Engineer: The target is a fimbrial protein from Burkholderia dolosa, possibly one domain of it: MPGACDIRAGDDRKVVVLPAVADVSLSTVGTTSGRTALSVAVQNCVGVKQVKFSFSGAPDDNMPVAFRNTGTAKGVAVRLAKAVDDGTIAANGTASSIVEPVTNDAASVRLHAEYIGTTGRPTAGSVSSLAAMNIDYQ

The starting binder is an antibody Fv: VH: QITLKESGPTLVKPTQTLTLTCTFSGFSEDFSSMSASWIRQPPGKALEWLALILRTDETFNNPSLKSRLTVTKDTSKNQVVLTMTNMDPVDTATYYCARIFAGFTFDYWGQGTLVTVSS VL: DIQMTQSPSSLSTSVGDRVTITCRASQGIRIFLAWYQQKPGKAPKLLIYEAKYLQSGVASRFSGSGSGTDFTFTISSLQPEDVATYFCQQYHNSPLTFGQGTKLEIK

The two are predicted to dock like this:
């Protein structure tokens, strides 16, 4: 029988709040701001050696690796990255999985989210993005 | 077969305006979904980024040249056009167009065109 | 502007040798560094992006590492077709900037 884990409380519907930033801090394409740490974890693993976390979402029109902003600000998207090496977790799903060994019946990934300038002409407004997470128990 | 090809004059006199055209062909994606950049290489020197145009038609120029550069797209011809005013002999270089790939790297380049500026 | 400084400026070595080229940024660029190969009279070819990820179709003997200001490009076993100039590019901040290049030759 394939094994399973429990998703840590709150991680199945996680909300990460990024700090407010001035739009001028994103006035150069590719500039980032508002870097915020987060983690997701599974626990109480039975019969699982490792866990594969995968992330995907709607890509930004100008920067497809970034998650599209559904809020009102223009020229901004959200970059998701692995904390360990700052490697991009691409919104389009390409090369966006992380495999973690189960240790002490649990596994976790540390990530960060940040604003990224997509046009160099940001406007003030809200920023909201959605990432879908898929978890594979192995 | 995916190609980018630069075309335009190879000799320009000082103060003249240079217009170069980059034609995209062989891509399975719509041209309108692509972002492009112009880069030049003076003889014996490092590459210099000039300008880019995003799929949304937003443009960014190298600040050192910004008032001299204009980049446009002509989607009916699958072309990206660079216009550079007030050419000077120091602008002699091989000019490349390139497709922008994830995070402002360049995955497909044209073969380049040498532009010489002399009187 | 972020200046990119490569080392060495040229390198002559034998087929089968391990080749190492370094790139240093004048200020932190995190992982936003790419490596290109340019053969004489040809356009550059993208080999590596985000400091360490191989572009599709690039041979596994090429690799990259580093973050912040110091980056390394490696060819694990030099092949005759690897004779070229190699250069780095930062894409952390505008303007995008390139290293001056490292000319690689075979003895």
């Amino acid at each position: 029988m394939p094994g399973a884990c429990d998703i840590r409380a709150g991680d199945d519907r996680k909300v990460v709040v990024l700090p407010a930033v001035a739009d001028v801090s994103l006035s150069t394409v590719g500039t980032t701001s508002g870097r915020t740490a987060l983690s997701v974890a599974v626990q109480n693993c039975v019969g699982v050696k490792q866990v594969k976390f995968s992330f995907s979402g709607a890509p930004d029109d100008n920067m497809p690796v970034a998650f599209r902003n559904t809020g009102t600000a223009k020229g901004v998207a959200v970059r998701l990255a692995k904390a360990v090496d700052d490697g991009t977790i691409a919104a389009n799903g390409t090369a966006s999985s992380i495999v973690e060994p189960v240790t002490n019946d649990a596994a976790s990934v540390r990530l960060h989210a940040e604003y990224i300038g997509t046009t160099g002409r940001p406007t003030a407004g809200s920023v909201s993005s959605l990432a879908a997470m898929n978890i594979d128990y192995q | 077969q995916i190609t980018l090809k630069e075309s335009g004059p190879t000799l320009v006199k000082p103060t003249q305006t240079l217009t170069l055209t980059c034609t995209f062909s062989g891509f399975s994606e719509d041209f309108s979904s692509m972002s492009a950049s112009w880069i030049r290489q003076p003889p014996g020197k490092a590459l210099e980024w000039l300008a880019l145009i995003l799929r949304t038609d937003e443009t960014f120029n190298n600040p050192s040249l910004k008032s001299r550069l204009t980049v446009t797209k002509d989607t009916s011809k699958n072309q990206v056009v660079l216009t550079m005013t007030n050419m000077d002999p120091v602008d002699t270089a091989t000019y490349y167009c390139a497709r922008i790939f994830a995070g402002f790297t360049f995955d497909y380049w044209g073969q380049g065109t040498l532009v010489t500026v002399s009187s | 502007d972020i200046q990119m400084t490569q080392s060495p400026s040229s390198l002559s070595t034998s087929v089968g040798d391990r080749v190492t080229i370094t790139c240093r940024a004048s200020q932190g660029i995190r992982i936003f560094l790419a490596w290109y190969q340019q053969k004489p009279g040809k356009a550059p070819k993208l080999l590596i992006y985000e400091a360490k990820y191989l572009q599709s179709g690039v041979a596994s003997r090429f690799s990259g590492s580093g973050s912040g200001t110091d980056f390394t490009f490696t060819i694990s076993s030099l092949q005759p077709e690897d004779v070229a100039t190699y250069f780095c590019q930062q894409y952390h901040n505008s303007p995008l900037t390139f290293g001056q290049g490292t000319k690689l030759e075979i003895k």

Where is the site?

Analyst: It spans strands bearing Thr32, Arg79, Lys82 and Glu114, and loops that include Val29, Asp61 to Val65, Asp85 to Thr88, and Thr119. Target residues have no prefix, binder residues take H: or L: for the heavy or light chain, and numbering is sequential along each chain. All structures and binding effects here are computed, not measured.

Engineer: What does H:S35R do in CDR-H1?

Analyst: The starting design has no reliable placement, so H:Ser35 has no contacts to assign. With arginine, the modelled interaction gets much stronger. The binder takes a defined position with H:Arg35 against Pro64, probably because the longer side chain reaches a loop that serine cannot. This design becomes the running best.

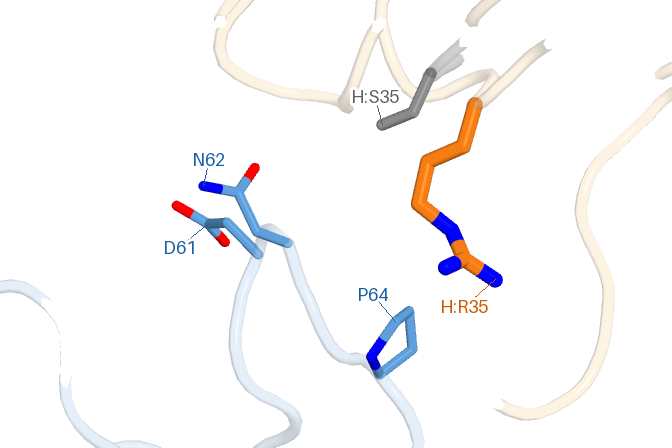
H:S35R near Asp61, Asn62 and Pro64, with the old side chain gray, the new one orange and target residues blue. Each close-up shows one of several predicted models, with close polar atoms joined by dashes; a bond that most other predictions lack is treated as absent in the text.

Engineer: What about H:L54K+H:E58N in CDR-H2?

Analyst: H:Leu54 rests against Asn62, and H:Glu58 against Thr119. The pair is predicted to diminish binding greatly and is dropped. No dependable pose remains. Together the mutations add net positive charge and remove a hydrophobic side chain, either of which might disturb the fit.

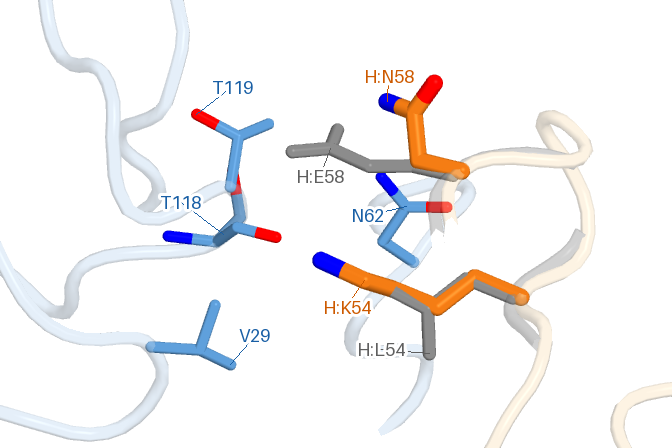
H:L54K+H:E58N laid onto the earlier design's pose, beside Val29, Asn62, Thr118 and Thr119.

Engineer: And L:F32V in CDR-L1?

Analyst: L:Phe32 lies against Arg79. The valine design is a far poorer predicted binder, with no clear placement. An aromatic ring offers arginine a broad face for stacking, which a short, branched side chain probably cannot replace. Phenylalanine stays.

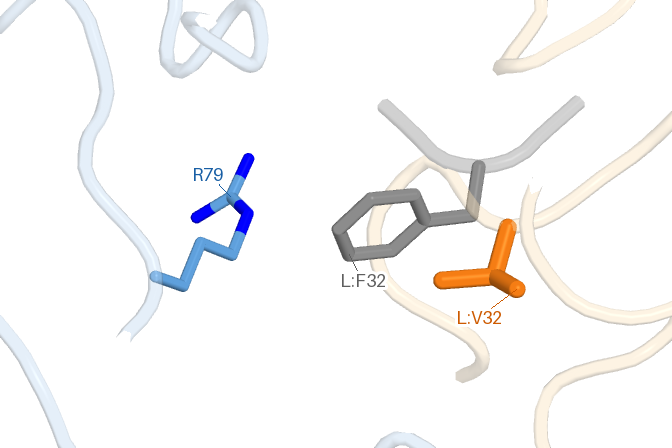
L:F32V beside the target's Arg79.

Engineer: How does L:H92S fare in CDR-L3?

Analyst: L:His92 only grazes Gly30. Predicted binding is essentially unchanged, so the running best stands. Serine keeps that faint contact, and elsewhere L:Tyr53 comes against Gly87. The histidine ring appears to contribute little.

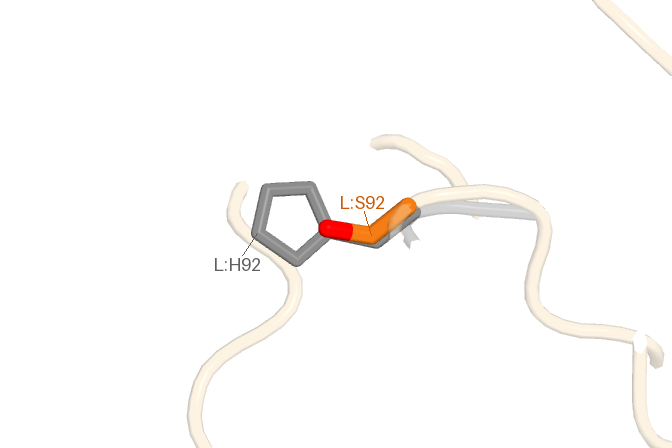
L:H92S, with no target residue close enough to draw.

Engineer: What happens with H:L54S?

Analyst: This replaces the leucine against Asn62 while leaving H:Glu58 alone. The predicted effect is strongly negative, and leucine is retained. The binder again lacks a trustworthy pose, so a change at this position alone can unsettle it. Serine is probably too small to fill the space.

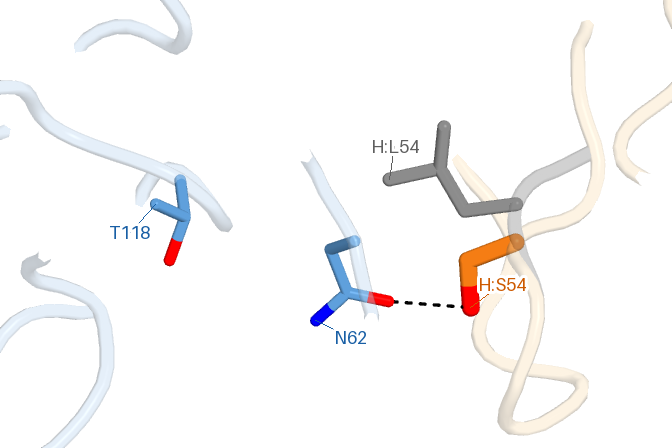
H:L54S near Asn62 and Thr118.

Engineer: What about L:E50L in CDR-L2?

Analyst: L:Glu50 sits against Thr88 and hydrogen-bonds to its backbone and side chain. The modelled interaction gets much weaker, and the placement becomes uncertain. Leucine's side chain cannot accept hydrogen bonds, so it likely leaves those polar groups without a partner. Glutamate stays.

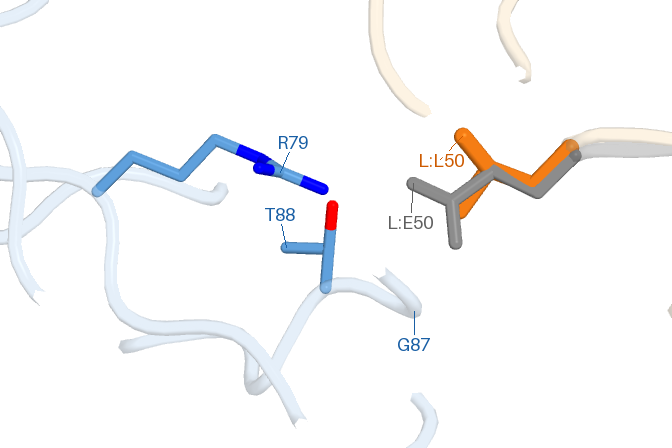
L:E50L laid onto the earlier design's pose, near Arg79, Gly87 and Thr88.

Engineer: And L:H92L?

Analyst: The histidine has just its glancing contact with Gly30. The predicted effect is neutral, and the mutation is not carried forward. Leucine also merely brushes Gly30. With small polar and larger hydrophobic replacements behaving alike, this position seems peripheral.

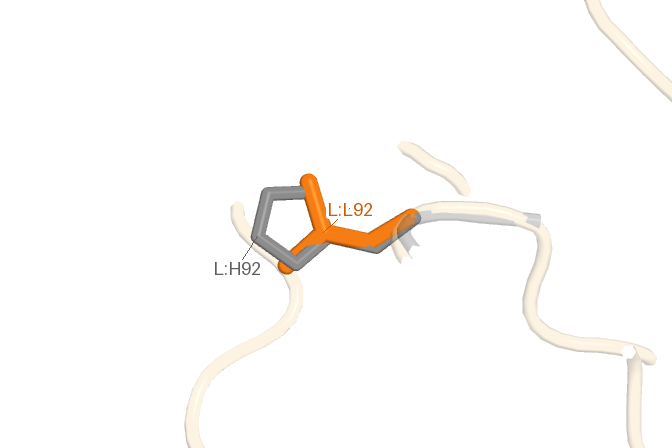
L:H92L, with no target residue within drawing range.

Engineer: What does H:G103M do in CDR-H3?

Analyst: H:Gly103 makes marginal contact with Met63 and Val65. The design is predicted to bind much more tightly and becomes the running best. H:Met103 nestles against Met63, and L:Tyr53 gains contact with Gly87. That Gly87 contact also appears with L:H92S to no benefit, so the likelier cause is the flexible, nonpolar methionine filling space that glycine leaves empty.

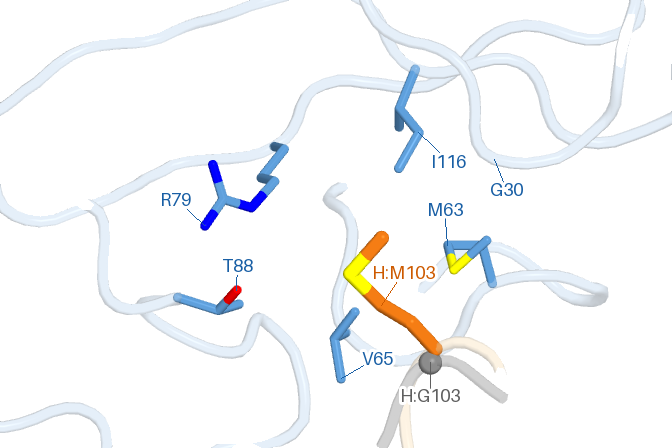
H:G103M among Gly30, Met63, Val65, Arg79, Thr88 and Ile116.

Engineer: How about H:T56I+L:Y53F?

Analyst: H:Thr56 lies against Asn62 and hydrogen-bonds to it through backbone and side chain. L:Tyr53 hydrogen-bonds to Lys82 and Asp85 and touches Gly87. This design is a poorer predicted binder and is set aside.

H:Ile56 has no stable target contact, and L:Phe53 keeps only Gly87. Elsewhere H:Met103 gains Ile116, while H:Phe60 loses Gly120. Each mutation removes a hydroxyl, so lost hydrogen bonds are a plausible cause, but this design cannot show which position matters more.

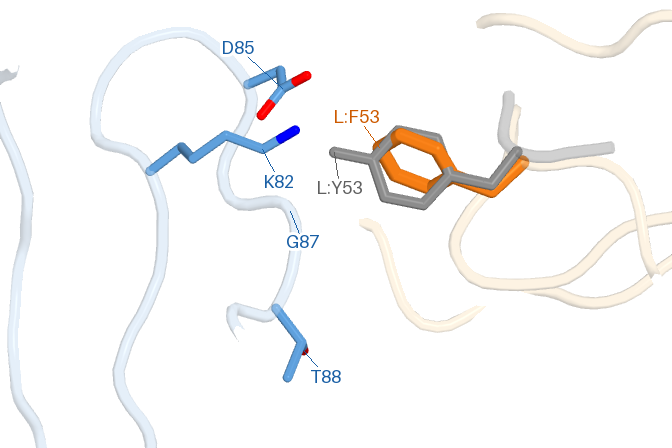
L:Y53F near Lys82, Asp85, Gly87 and Thr88.

Engineer: And L:Y53K by itself?

Analyst: It replaces the same tyrosine, which meets Lys82, Asp85 and Gly87. The modelled interaction holds about level, so the running best keeps tyrosine. Lysine trades those contacts for a hydrogen bond to the Thr88 backbone. Either that compensates or the tyrosine's bonds matter little, which would point to H:T56I as the costlier half of the previous pair.

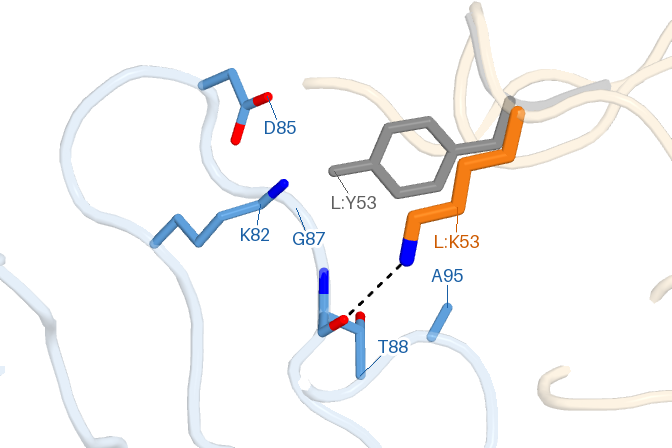
L:Y53K with Lys82, Asp85, Gly87, Thr88 and Ala95.

Engineer: What does L:R30K do in CDR-L1?

Analyst: L:Arg30 hydrogen-bonds to Thr32 and forms salt bridges with Asp86 and Glu114, despite the target's positive Arg35 and Arg79 nearby. The design is predicted to bind far more weakly, so arginine stays. Lysine bonds to the side chain and backbone of Thr32, and H:Met103 gains Ile116, but the salt bridges vanish. Charge alone seems insufficient: arginine's broad guanidinium group can probably span the acidic residues where lysine's amine cannot.

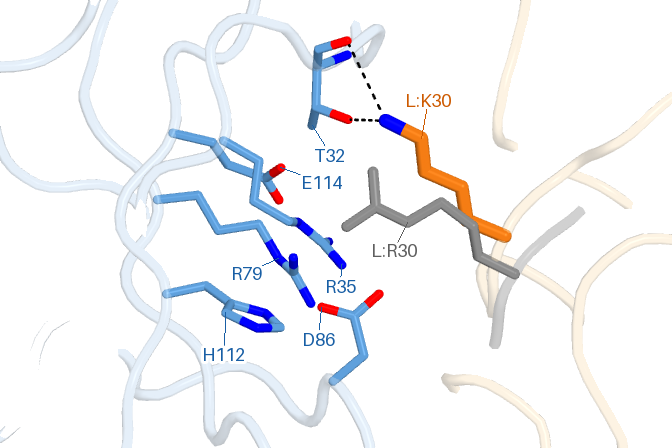
L:R30K among Thr32, Arg35, Arg79, Asp86, His112 and Glu114.

Engineer: What about H:S33R in CDR-H1?

Analyst: H:Ser33 has no consistent contact with the target. Predicted binding stays about the same, and the mutation is not kept. H:Arg33 forms a salt bridge with Asp61, but H:Arg55 loses its own, instead bonding to the Asp61 backbone and touching Pro64. One arginine apparently takes over from another, with little net gain.

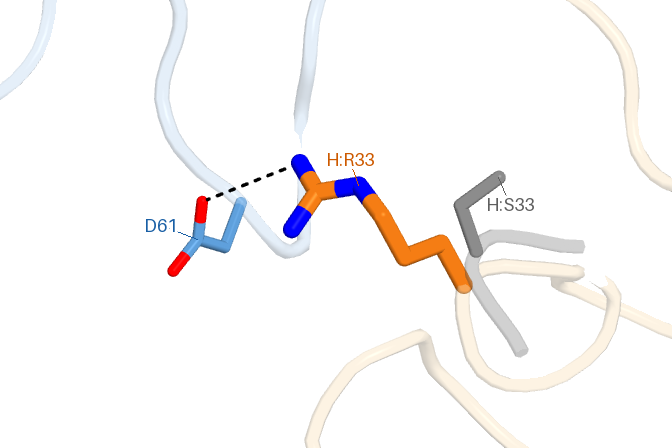
H:S33R beside Asp61.

Engineer: How does H:F31V+H:F60V fare?

Analyst: H:Phe31 makes no lasting target contact, while H:Phe60 covers Val29, Thr119 and Gly120. The pair is predicted to boost binding, giving a new running best.

H:Val31 likewise has no regular partner, and H:Val60 keeps only Val29. H:Leu54 now reaches Thr119, and the H:Thr59 backbone hydrogen-bonds to Arg121, which loses its salt bridge with H:Glu58. A smaller residue at H:60 may let CDR-H2 settle differently, but neither mutation is tested alone, and these exchanges do not clearly explain the gain.

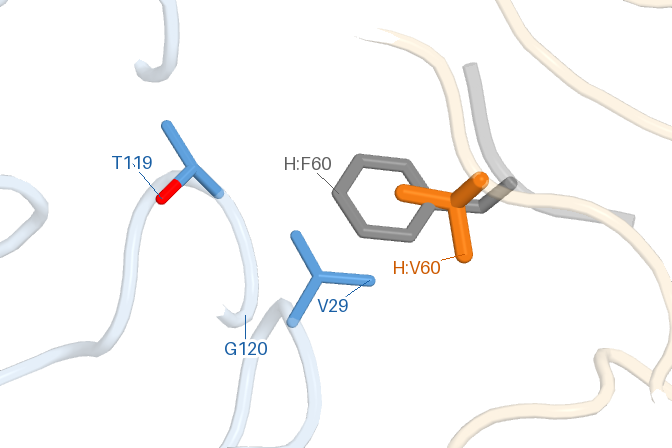
H:F60V near Val29, Thr119 and Gly120.

Engineer: And H:L54N on that design?

Analyst: Here H:Leu54 touches Asn62 and Thr119. The predicted effect is negative, so leucine remains. Asparagine keeps Asn62 but loses Thr119. It is near leucine in size yet polar, which, alongside the serine result, suggests that this position favors nonpolar bulk.

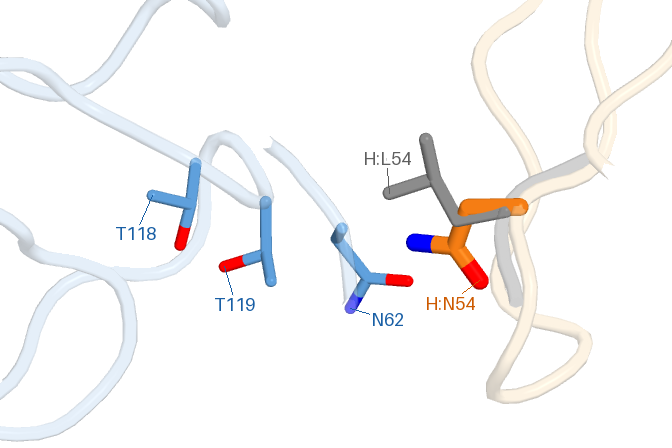
H:L54N beside Asn62, Thr118 and Thr119.

Engineer: What happens with H:R35Q+H:M103G?

Analyst: H:Arg35 hydrogen-bonds to the Asn62 backbone and lies along Asn62 and Pro64, while H:Met103 meets Met63. The modelled interaction gets weaker, and the running best stands. Glutamine preserves the Asn62 contacts but loses Pro64, and glycine has no persistent contact. H:Arg55 gains a bond to the Asp61 backbone. The earlier H:G103M result suggests that losing methionine contributes, while glutamine's own effect is unresolved.

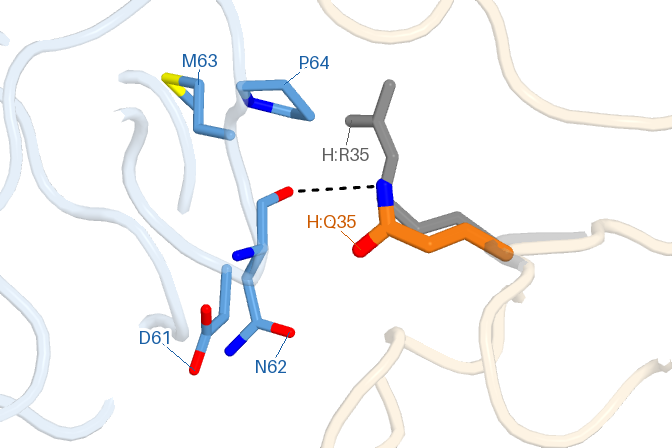
H:R35Q near Asp61, Asn62, Met63 and Pro64.

Engineer: Which design is best overall?

Analyst: The one carrying H:F31V+H:S35R+H:F60V+H:G103M, with the light chain unchanged. It is a far better predicted binder than the start, with a confidently modelled interface. Its sequence is: VH: QITLKESGPTLVKPTQTLTLTCTFSGFSEDVSSMRASWIRQPPGKALEWLALILRTDETVNNPSLKSRLTVTKDTSKNQVVLTMTNMDPVDTATYYCARIFAMFTFDYWGQGTLVTVSS VL: DIQMTQSPSSLSTSVGDRVTITCRASQGIRIFLAWYQQKPGKAPKLLIYEAKYLQSGVASRFSGSGSGTDFTFTISSLQPEDVATYFCQQYHNSPLTFGQGTKLEIK

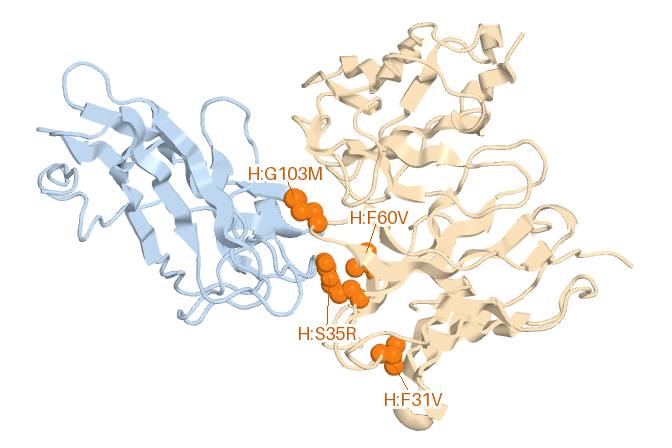
The whole final complex, with the target pale blue, the binder pale orange and side chains that differ from the start as orange spheres.

Engineer: What does this target want from a binder?

Analyst: The predictions favor a heavy chain fitted closely around the loop from Asp61 to Pro64. That means a long arginine at H:35, a nonpolar methionine at H:103 against Met63, and leucine at H:54 between Asn62 and Thr119. Threonine's hydroxyl at H:56 probably helps, and the valines at H:31 and H:60 are supported only as a pair.

On the light chain, they favor arginine at L:30 for Asp86 and Glu114, an aromatic ring at L:32 against Arg79, and glutamate at L:50 to hydrogen-bond with Thr88. There is latitude at L:92, and L:53 accepts lysine.

They disfavor shrinking L:Phe32 or H:Met103, making H:54 small or polar, making L:50 hydrophobic, and treating lysine as equivalent to L:Arg30. A new salt bridge that merely replaces an existing one, as at Asp61, brings no predicted benefit.